A nanobody on the strands and tryptophan loop of a TIGR04076 family protein

The most distinctive residue of this site is a lysine. It sits on a beta strand of the target, and its long, positively charged side chain meets both polar and aromatic residues of the nanobody. A charged group at a protein interface generally needs a partner of opposite charge or good hydrogen bonds, so it is a natural place to begin reading the surface.

The target is a bacterial TIGR04076 family protein, and the sequence used may be one domain of it. The binder is a nanobody, a single antibody domain that makes contact mainly through three loops, CDR1, CDR2 and CDR3. The structures and the binding effects discussed here all come from computation; none has been measured.

Target sequence: MAKDPGIGYRVMATIIGAKGTCSAGHEVGESFEISCHNSGGLCGFFYHDIFPSLSTFQFGGSLPWWEGDTISLQCPDSDNLVTLKLERSERK

Starting nanobody: QVQLVETGGGLVQAGGSLRLSCATSGFTLEKAVLGWYRQAPGKERELVASITDNGNAYYADSVKGRFTISRDNAKNTISLEMNSLKPDDTAVYYCNIDDVGYYGRSNWGQGTQVTVSS

Modelled complex:
């Protein structure tokens, strides 16, 4: 069982929208902590797809089109199109 | 270039109603997830309601049945009708656009204070 070493920023994930029903059972309003060591229970396909963004985000990086400490990502299942918001904050 | 402006906040007695409005510019609202969030003093910002481009709406359990989110893409506005207000609804309310295309942008307004007195 993997342990989360608590490095980098704390990242909270919230499911903020969906066009249909997620086959992995994610529901809008669901919120959980996520990191490179802890999927937080996110669907494996979604977690895999977002990992490059998550790792950049968790460790304080940015891309030219990101602003601030909040980003949005979408599930590769385009039919149901679950939308995830990540928010980062300093760990205490 | 990108702007969100909230209006409609204020002081209201418990049981009263308010309608928040968010004027948006510099966005294409199609395919965006639009939302209202609130932050009470000493608490984390929380999702209150969201709406997708196909009209699917979500409401937090604490506001379900009392609040209604809507979007008007032609007028570039997002609204939150708030009825049967309670003191626990006191917070700064923010509108938010999550443009999740290539850019993955998440943009916030400045916030509008809602205060519900008992």
């Amino acid at each position: 069982m993997a342990k989360d070493p608590g490095i980098g920023y704390r990242v909270m994930a919230t499911i903020i929208g969906a066009k249909g029903t997620c086959s992995a059972g994610h529901e809008v309003g669901e919120s959980f902590e996520i990191s490179c060591h802890n999927s937080g229970g996110l669907c494996g396909f979604f977690y895999h797809d977002i990992f490059p963004s998550l790792s950049t985000f968790q460790f304080g990086g940015s891309l030219p089109w990101w602003e601030g400490d909040t980003i949005s990502l979408q599930c590769p299942d385009s039919d149901n199109l679950v939308t995830l918001k990540l928010e980062r904050s300093e760990r205490k | 270039q990108v702007q969100l402006v909230e209006t409609g906040g204020g002081l209201v007695q418990a049981g009263g109603s308010l309608r928040l409005s968010c004027a948006t510019s510099g966005f294409t609202l199609e395919k965006a997830v639009l939302g209202w969030y609130r932050q009470a003093p000493g608490k984390e910002r929380e999702l209150v309601a969201s709406i997708t481009d196909n009209g699917n709406a979500y409401y937090a359990d604490s506001v379900k049945g009392r609040f209604t989110i809507s979007r008007d893409n032609a007028k570039n506005t997002i609204s939150l009708e708030m009825n049967s207000l309670k003191p626990d609804d006191t917070a700064v309310y923010y509108c938010n656009i999550d443009d999740v295309g290539y850019y993955g942008r998440s943009n916030w307004g400045q916030g509008t204070q809602v205060t519900v007195s008992s």

Residues are numbered sequentially along each chain, not by an antibody scheme. The lysine is the target's Lys85. In the starting model it pairs with the binder's Asp98 in a salt bridge, hydrogen-bonds to Asn96 and Ser106, and lies against the framework residues Tyr37 and Trp108. Nearby, CDR3 runs along the target's strand residues Thr70 to Gln74 and reaches Trp65 in a loop. CDR2 covers another patch, from Ile16 to Lys19. This starting design is the first parent; a variant replaces it only if it is predicted to bind better.

The first variant carries G104R. Gly104 is in CDR3, where its backbone hydrogen-bonds with the backbone of the target's Ser72. The predicted effect of G104R is unfavorable for binding, so the parent stays. The model gives no reliable placement for Arg104, so its contacts cannot be described. Arginine is far larger than glycine and brings a positive charge, and one or both may be hard to fit here.

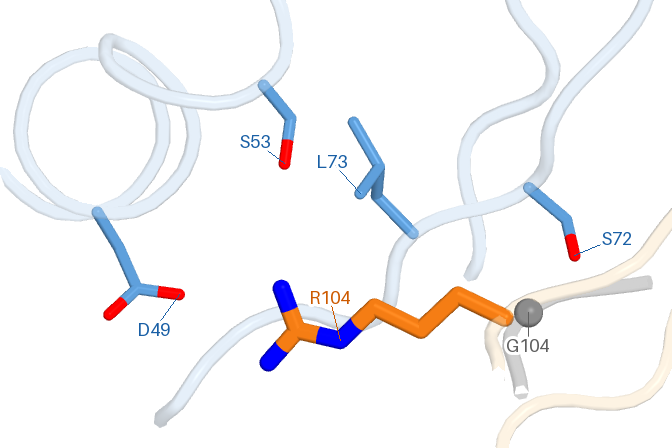
Close-up of G104R, with the old side chain in gray, the new one in orange and the target's Asp49, Ser53, Ser72 and Leu73 in blue. Throughout, dashed lines are the polar contacts of just the one model drawn; the discussion ignores those that don't recur across predictions.

The next variant carries N96R, also in CDR3. Asn96 hydrogen-bonds to the target's Lys85. With N96R, this binder is predicted to grip the target worse, and the parent is kept. The new side chain has no dependable modelled position. A likely reason is charge: arginine puts a second positive group where the target already presents a lysine.

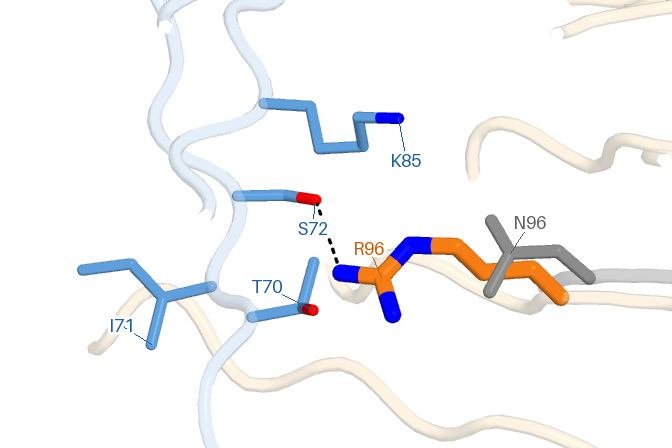
Close-up of N96R, with the target's Thr70, Ile71, Ser72 and Lys85.

Now three mutations come together: T52D, D53S and G104Q. In CDR2, Thr52 rests against the target's Gly17 and Ala18, and Asp53 forms a salt bridge with Lys19. In CDR3, Gly104 keeps its backbone hydrogen bond with Ser72. For this binder, the combination is predicted to hinder binding, and the parent is unchanged. None of the three new residues is placed with confidence, so the contacts do not explain the result, and no single mutation can be blamed.

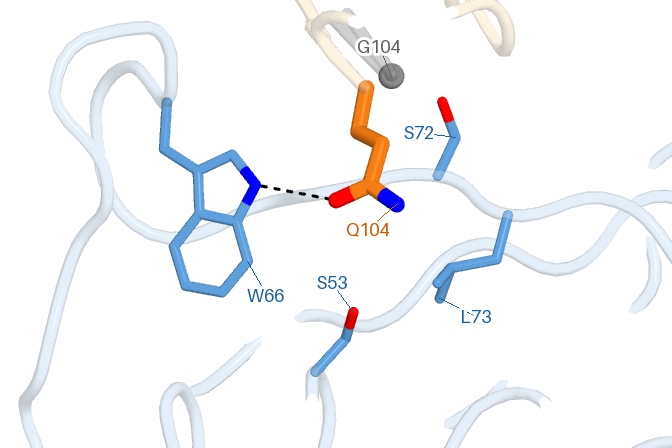
Close-up of G104Q in the variant that also carries T52D and D53S, with the target's Ser53, Trp66, Ser72 and Leu73.

The following variant carries N56W in CDR2. The side chain of Asn56 hydrogen-bonds to the backbone of the target's Ala18 and Lys19. The N56W variant is predicted to be a weaker binder than the parent, which stays in place. No trustworthy contacts are available for Trp56. The probable problem is the exchange of a small, polar side chain for a bulky, mostly nonpolar one.

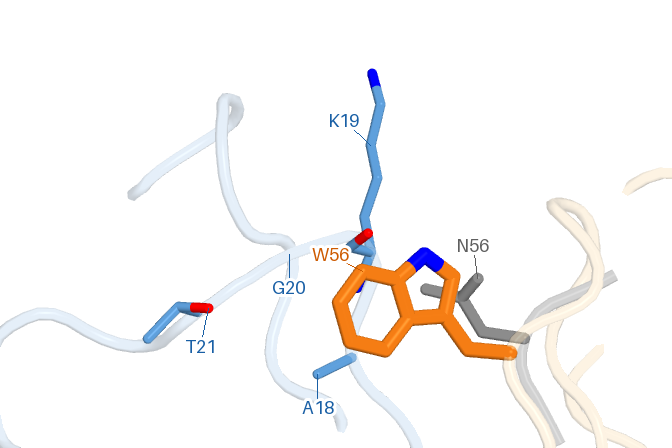
Close-up of N56W, with the target's Ala18, Lys19, Gly20 and Thr21.

D98E is a subtle mutation, since both residues are acids. Asp98, in CDR3, makes the salt bridge with the target's Lys85 and also touches Ile16 and Ser72. For binding to the target, D98E is predicted to be detrimental, and the parent is retained. The model does not settle on a position for Glu98. As the charge is the same, the extra length of glutamate is the likelier cause.

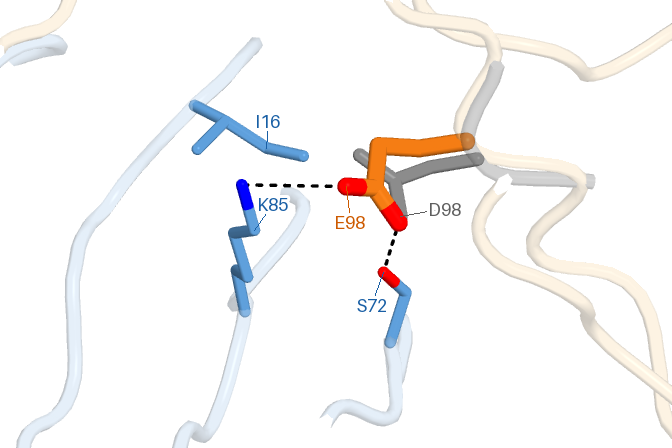
Close-up of D98E, with the target's Ile16, Ser72 and Lys85.

Y103I changes a CDR3 tyrosine whose ring lies against the target's Trp65. Checked in silico, Y103I looks like a wash, so it is not carried forward. The backbone of Ile103 now hydrogen-bonds to Trp65 and Trp66. Elsewhere, the binder's Lys31 gains contacts with Gln74 and Leu81, and Arg105 with Trp65, while Thr52, Val100 and Ser106 each lose one. These gains may roughly offset the lost aromatic contact.

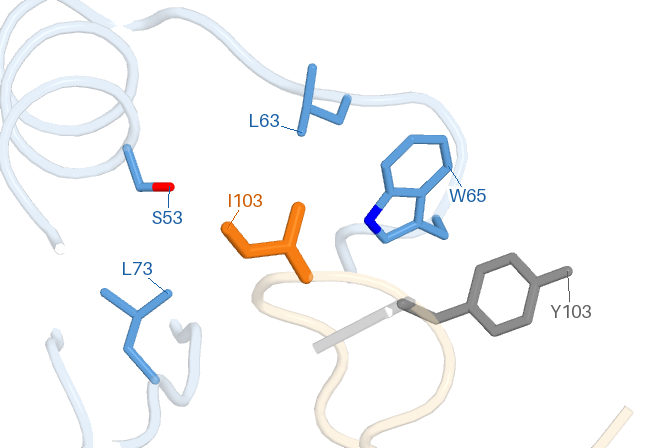
Close-up of Y103I, the old binder laid onto the new pose, with the target's Ser53, Leu63, Trp65 and Leu73.

The next variant combines S50R, N54W and Y103L. Both CDR2 residues use their side chains to hydrogen-bond to the target's backbone, Ser50 at Ile16 and Asn54 at Lys19, which Asn54 also touches. Tyr103 meets Trp65. The predicted effect of the three together is unfavorable for binding, and the parent remains. No new contact is modelled reliably. Two small polar residues have become large ones, which may contribute, but the mutations cannot be separated.

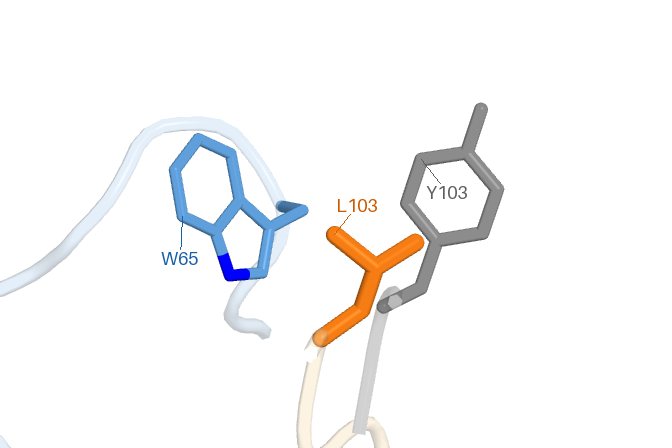
Close-up of Y103L in the variant that also carries S50R and N54W, with the target's Trp65.

G104Q now appears on its own. In the parent, Gly104 offers only its backbone hydrogen bond with the target's Ser72. With G104Q, this binder is predicted to grip the target better, and the mutation is carried forward into a new parent. Gln104 keeps the backbone bond, adds hydrogen bonds to Ser53 and Trp66, and lies against Leu73. The backbone of Arg105 also bonds to Ser72, and Asn107 bonds to Glu67, though Val100 loses its contact with Thr83. An uncharged polar side chain seems to suit this spot. The earlier triple variant contained the same mutation, so its trouble probably came from T52D, D53S or the combination.

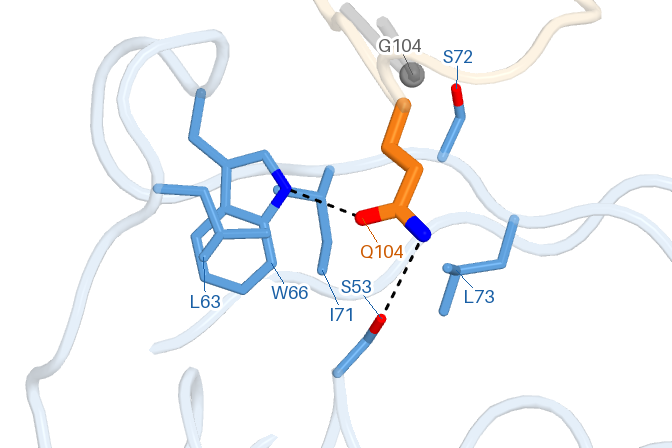
Close-up of G104Q, with the target's Ser53, Leu63, Trp66, Ile71, Ser72 and Leu73.

D53Q returns to CDR2, where Asp53 forms its salt bridge with the target's Lys19. For this binder, D53Q is predicted to hinder binding, and the parent with Gln104 stays. Gln53 has no position the model can vouch for. Glutamine is uncharged and cannot replace the salt bridge, which is a possible reason, though not a demonstrated one.

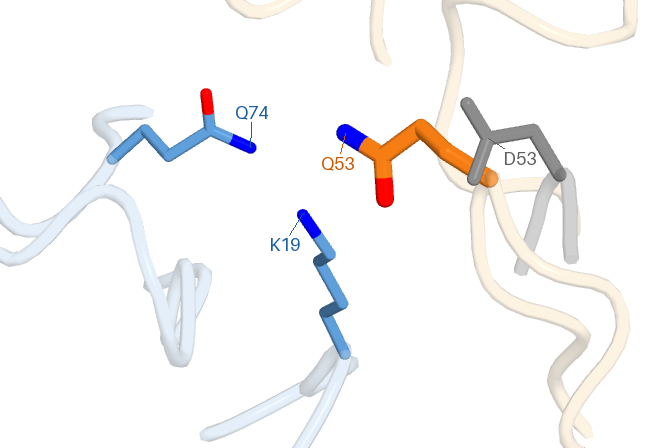
Close-up of D53Q, with the target's Lys19 and Gln74.

Another triple variant carries G101E, Y102H and R105N, all in CDR3. Gly101 has no lasting contact with the target, Tyr102 only grazes Trp65, and the backbone of Arg105 hydrogen-bonds to Ser72. The variant is predicted to be a weaker binder than the parent, which is kept. Glu101 and His102 make no consistent contact, and Asn105 has only marginal ones with Trp65, Glu67 and Ser72. Asp98 gains a hydrogen bond to Ser72, but Asp99, Gln104 and Asn107 lose theirs to Ser72, Ser53 and Glu67. That net loss of polar contacts may matter; which mutation causes it is unknown.

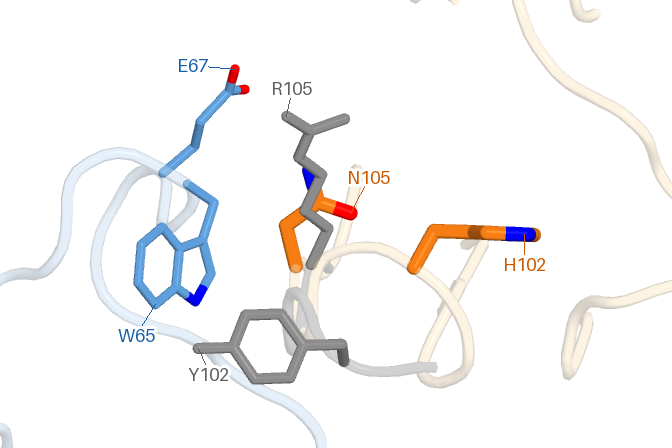
Close-up of R105N and Y102H in the variant that also carries G101E, with the target's Trp65 and Glu67.

The next variant joins D98S, G101L and Q104F. Asp98 holds the target's Lys85, Gly101 touches nothing steadily, and Gln104 bonds to Ser53, Trp66 and Ser72 while resting on Leu73. For binding to the target, this combination is predicted to be strongly detrimental, and the parent stands. None of the new side chains is modelled with confidence. Serine cannot supply aspartate's charge, nor phenylalanine's side chain glutamine's hydrogen bonds, so either loss could contribute, but the variant does not isolate them.

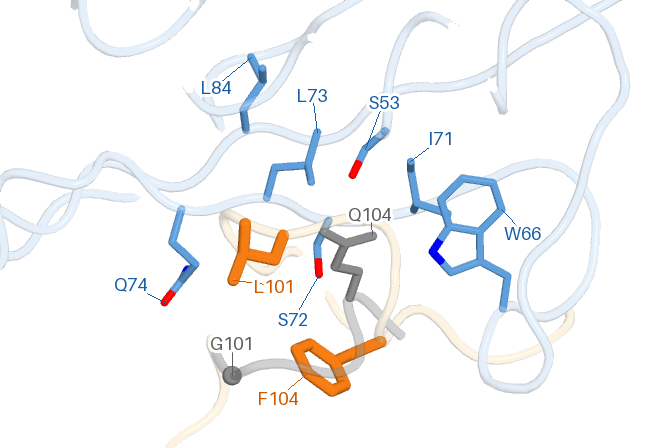
Close-up of Q104F and G101L in the variant that also carries D98S, laid onto the earlier design's pose, with the target's Ser53, Trp66, Ile71, Ser72, Leu73, Gln74 and Leu84.

S106G removes a small side chain near the end of CDR3. Ser106 hydrogen-bonds to the target's Thr70 and Lys85 and sits against Thr70 and Ile71. Checked in silico, S106G looks like a severe downgrade, and the parent is unchanged. The model offers no reliable contacts for the variant. Glycine has no side chain to provide serine's hydroxyl, which probably accounts for at least part of the loss.

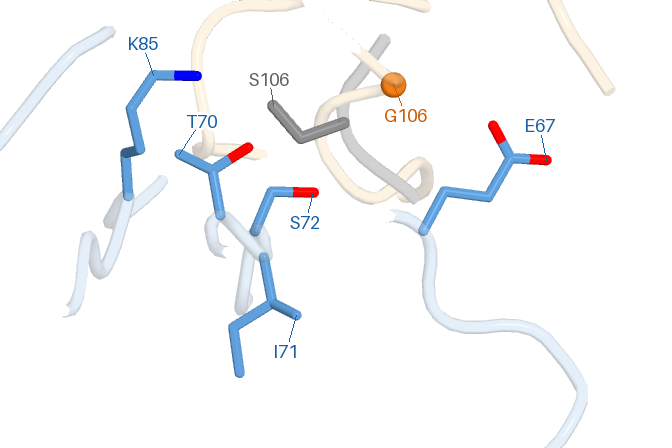
Close-up of S106G, laid onto the earlier design's pose, with the target's Glu67, Thr70, Ile71, Ser72 and Lys85.

D98E is now tried again, in the parent that carries Gln104. Asp98 has the same role as before: a salt bridge with the target's Lys85 and contacts with Ile16 and Ser72. The predicted effect of D98E is very unfavorable for binding, and the parent stays. Again Glu98 has no dependable position. The same inference applies: with charge preserved, the longer side chain is the probable difficulty.

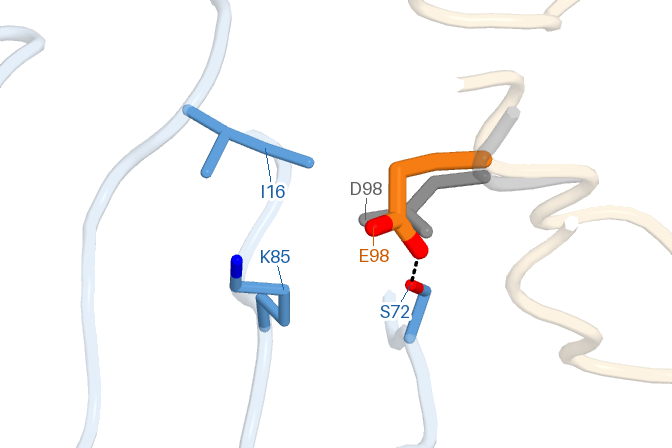
Close-up of D98E in the parent carrying Gln104, with the target's Ile16, Ser72 and Lys85.

V100P exchanges one nonpolar CDR3 residue for another. In this parent, Val100 touches the target's Gln74. With V100P, this binder is predicted to grip the target better, and the mutation is carried forward alongside G104Q. Pro100 contacts Ser72, Leu73, Gln74 and Thr83. This broader contact by a compact nonpolar side chain is a plausible source of the gain.

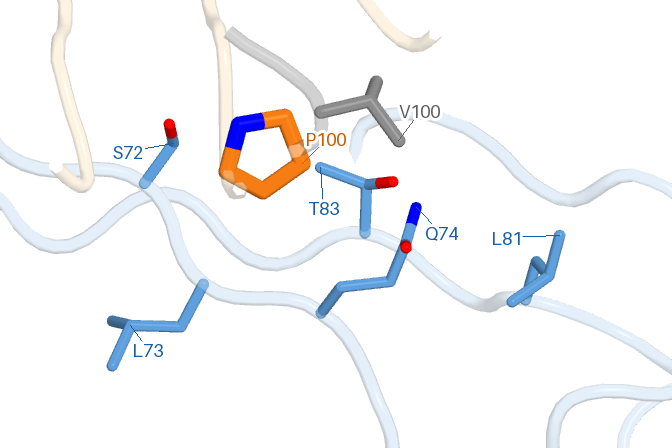
Close-up of V100P, with the target's Ser72, Leu73, Gln74, Leu81 and Thr83.

K31G takes us to CDR1. Lys31 has no lasting contact with the target in the current parent. For this binder, K31G is predicted to be binding-neutral, so it is not carried forward. Gly31 makes no steady contact either, which fits the small effect. The salt bridge between the binder's Asp53 and the target's Lys19 disappears from the model, yet the prediction hardly moves, a caution against leaning on that bridge alone to explain D53Q.

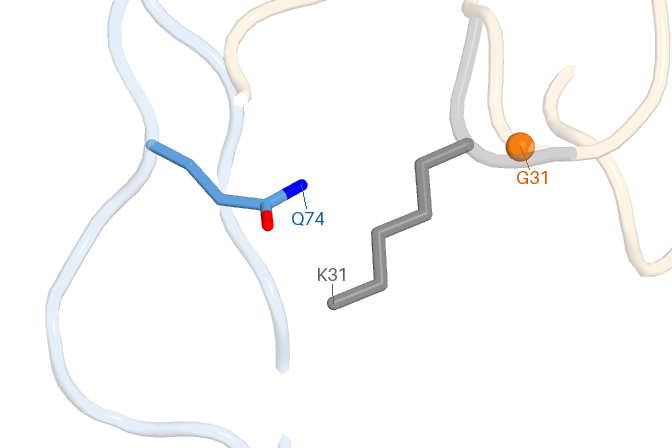
Close-up of K31G, with the target's Gln74.

N54E places an acid in CDR2 beside the target's Lys19, which Asn54 already touches. The N54E variant is predicted to be no different from the parent in binding, and the parent is kept. Glu54 still rests on Lys19 and adds a salt bridge with it, while Asp53 loses its own. One acid appears to take over from the other, which may be why the balance is even.

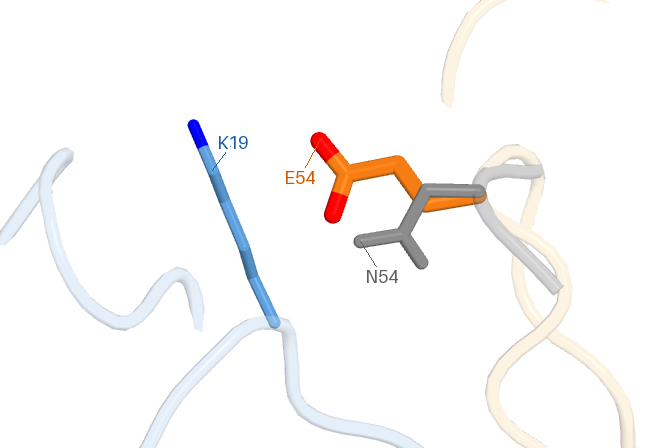
Close-up of N54E, with the target's Lys19.

The next variant combines L29I, S50T and N54E. Leu29, in CDR1, makes no steady contact; Ser50 hydrogen-bonds to the backbone of the target's Ile16; Asn54 touches Lys19. For binding to the target, the trio is predicted to be neutral, and none of it is carried forward. Thr50 keeps the hydrogen bond and also touches Ile16, while framework Leu47 loses its contact there. Glu54 again forms a salt bridge with Lys19, and Ile29 touches nothing steadily. The exchange at Ile16 may leave little net change.

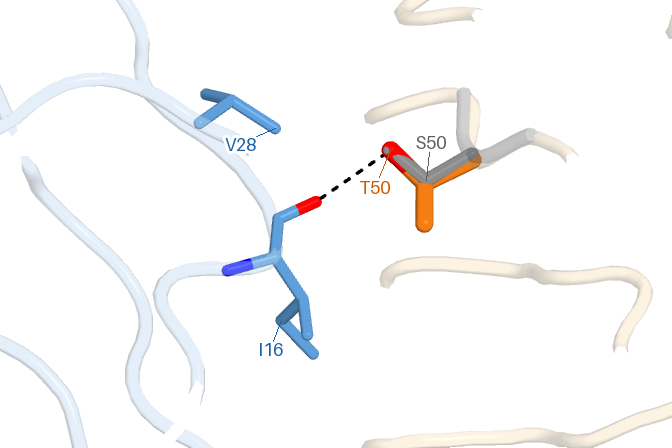
Close-up of S50T in the variant that also carries L29I and N54E, with the target's Ile16 and Val28.

Q104Y tests an aromatic residue at a position where glutamine hydrogen-bonds to the target's Ser53, Trp66 and Ser72 and lies against Leu73. Checked in silico, Q104Y looks like a severe downgrade, and the parent stays. Tyr104 is not placed reliably. Its ring is bulkier than glutamine's side chain and may not fit the same space. This also makes Q104F a suspect in the earlier triple variant, without proving it.

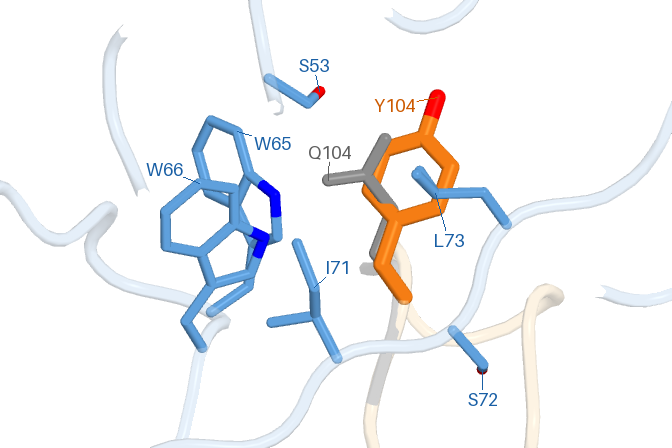
Close-up of Q104Y, with the target's Ser53, Trp65, Trp66, Ile71, Ser72 and Leu73.

Another variant brings together K31G, S50T and N54E. In the parent, Lys31 has no steady contact, Ser50 bonds to the backbone of the target's Ile16, and Asn54 touches Lys19. The predicted effect of the three together is favorable for binding, and all three are carried forward. Thr50 keeps its hydrogen bond and adds contact with Ile16, Glu54 touches Lys19, and Gly31 contacts nothing steadily. Three contacts are lost: Glu44 with Arg10, Leu47 with Ile16, and Asp53 with Lys19. The contacts do not explain the gain. K31G and N54E were each neutral alone, and S50T was never tested alone.

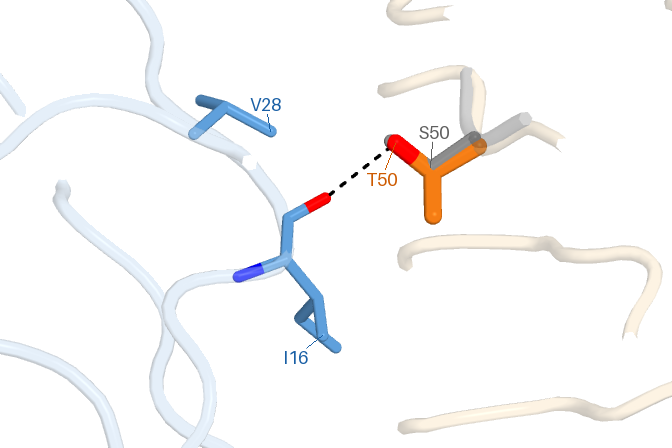
Close-up of S50T in the variant that also carries K31G and N54E, with the target's Ile16 and Val28.

That variant is the overall best. It differs from the starting nanobody by K31G, S50T, N54E, V100P and G104Q, and is predicted to bind far better than the start. The model of its interface deserves only moderate confidence.

Final nanobody: QVQLVETGGGLVQAGGSLRLSCATSGFTLEGAVLGWYRQAPGKERELVATITDEGNAYYADSVKGRFTISRDNAKNTISLEMNSLKPDDTAVYYCNIDDPGYYQRSNWGQGTQVTVSS

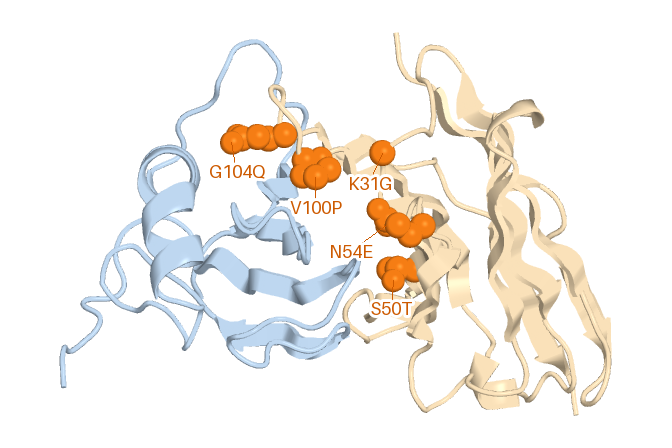
The whole final complex, with the target in pale blue, the binder in pale orange and the side chains that differ from the start as orange spheres.

What does this target want from a binder? The predictions favor building around Lys85. Position 98 wants a short acid: glutamate fares worse in two different parents, despite having the same charge. Position 106 wants serine's small hydroxyl side chain, since glycine is predicted to cost a great deal. Position 96 favors a neutral polar residue such as asparagine, and arginine is best avoided there.

Along Ser72 and beside Trp66, position 104 favors glutamine. Glycine is acceptable but weaker, arginine is worse than glycine, and tyrosine is much worse than glutamine; phenylalanine is doubtful, having been tried only in company. Position 100 favors compact, nonpolar proline over valine. At position 103, near Trp65, isoleucine does about as well as tyrosine, so an aromatic ring does not seem essential.

On the CDR2 side, position 56 favors asparagine, which reaches the target's backbone, over bulky tryptophan. Position 53 favors aspartate over glutamine, although its salt bridge with Lys19 can vanish from the model without a predicted penalty. Position 54 accepts asparagine or glutamate. Glycine at 31, threonine at 50 and glutamate at 54 are favored as a set, and the credit cannot be divided among them. The broad advice is to match Lys85 with a short acid and small polar groups, keep side chains near the target's backbone modest in size, and avoid extra positive charge at 96 and 104 or a bulky ring at 104.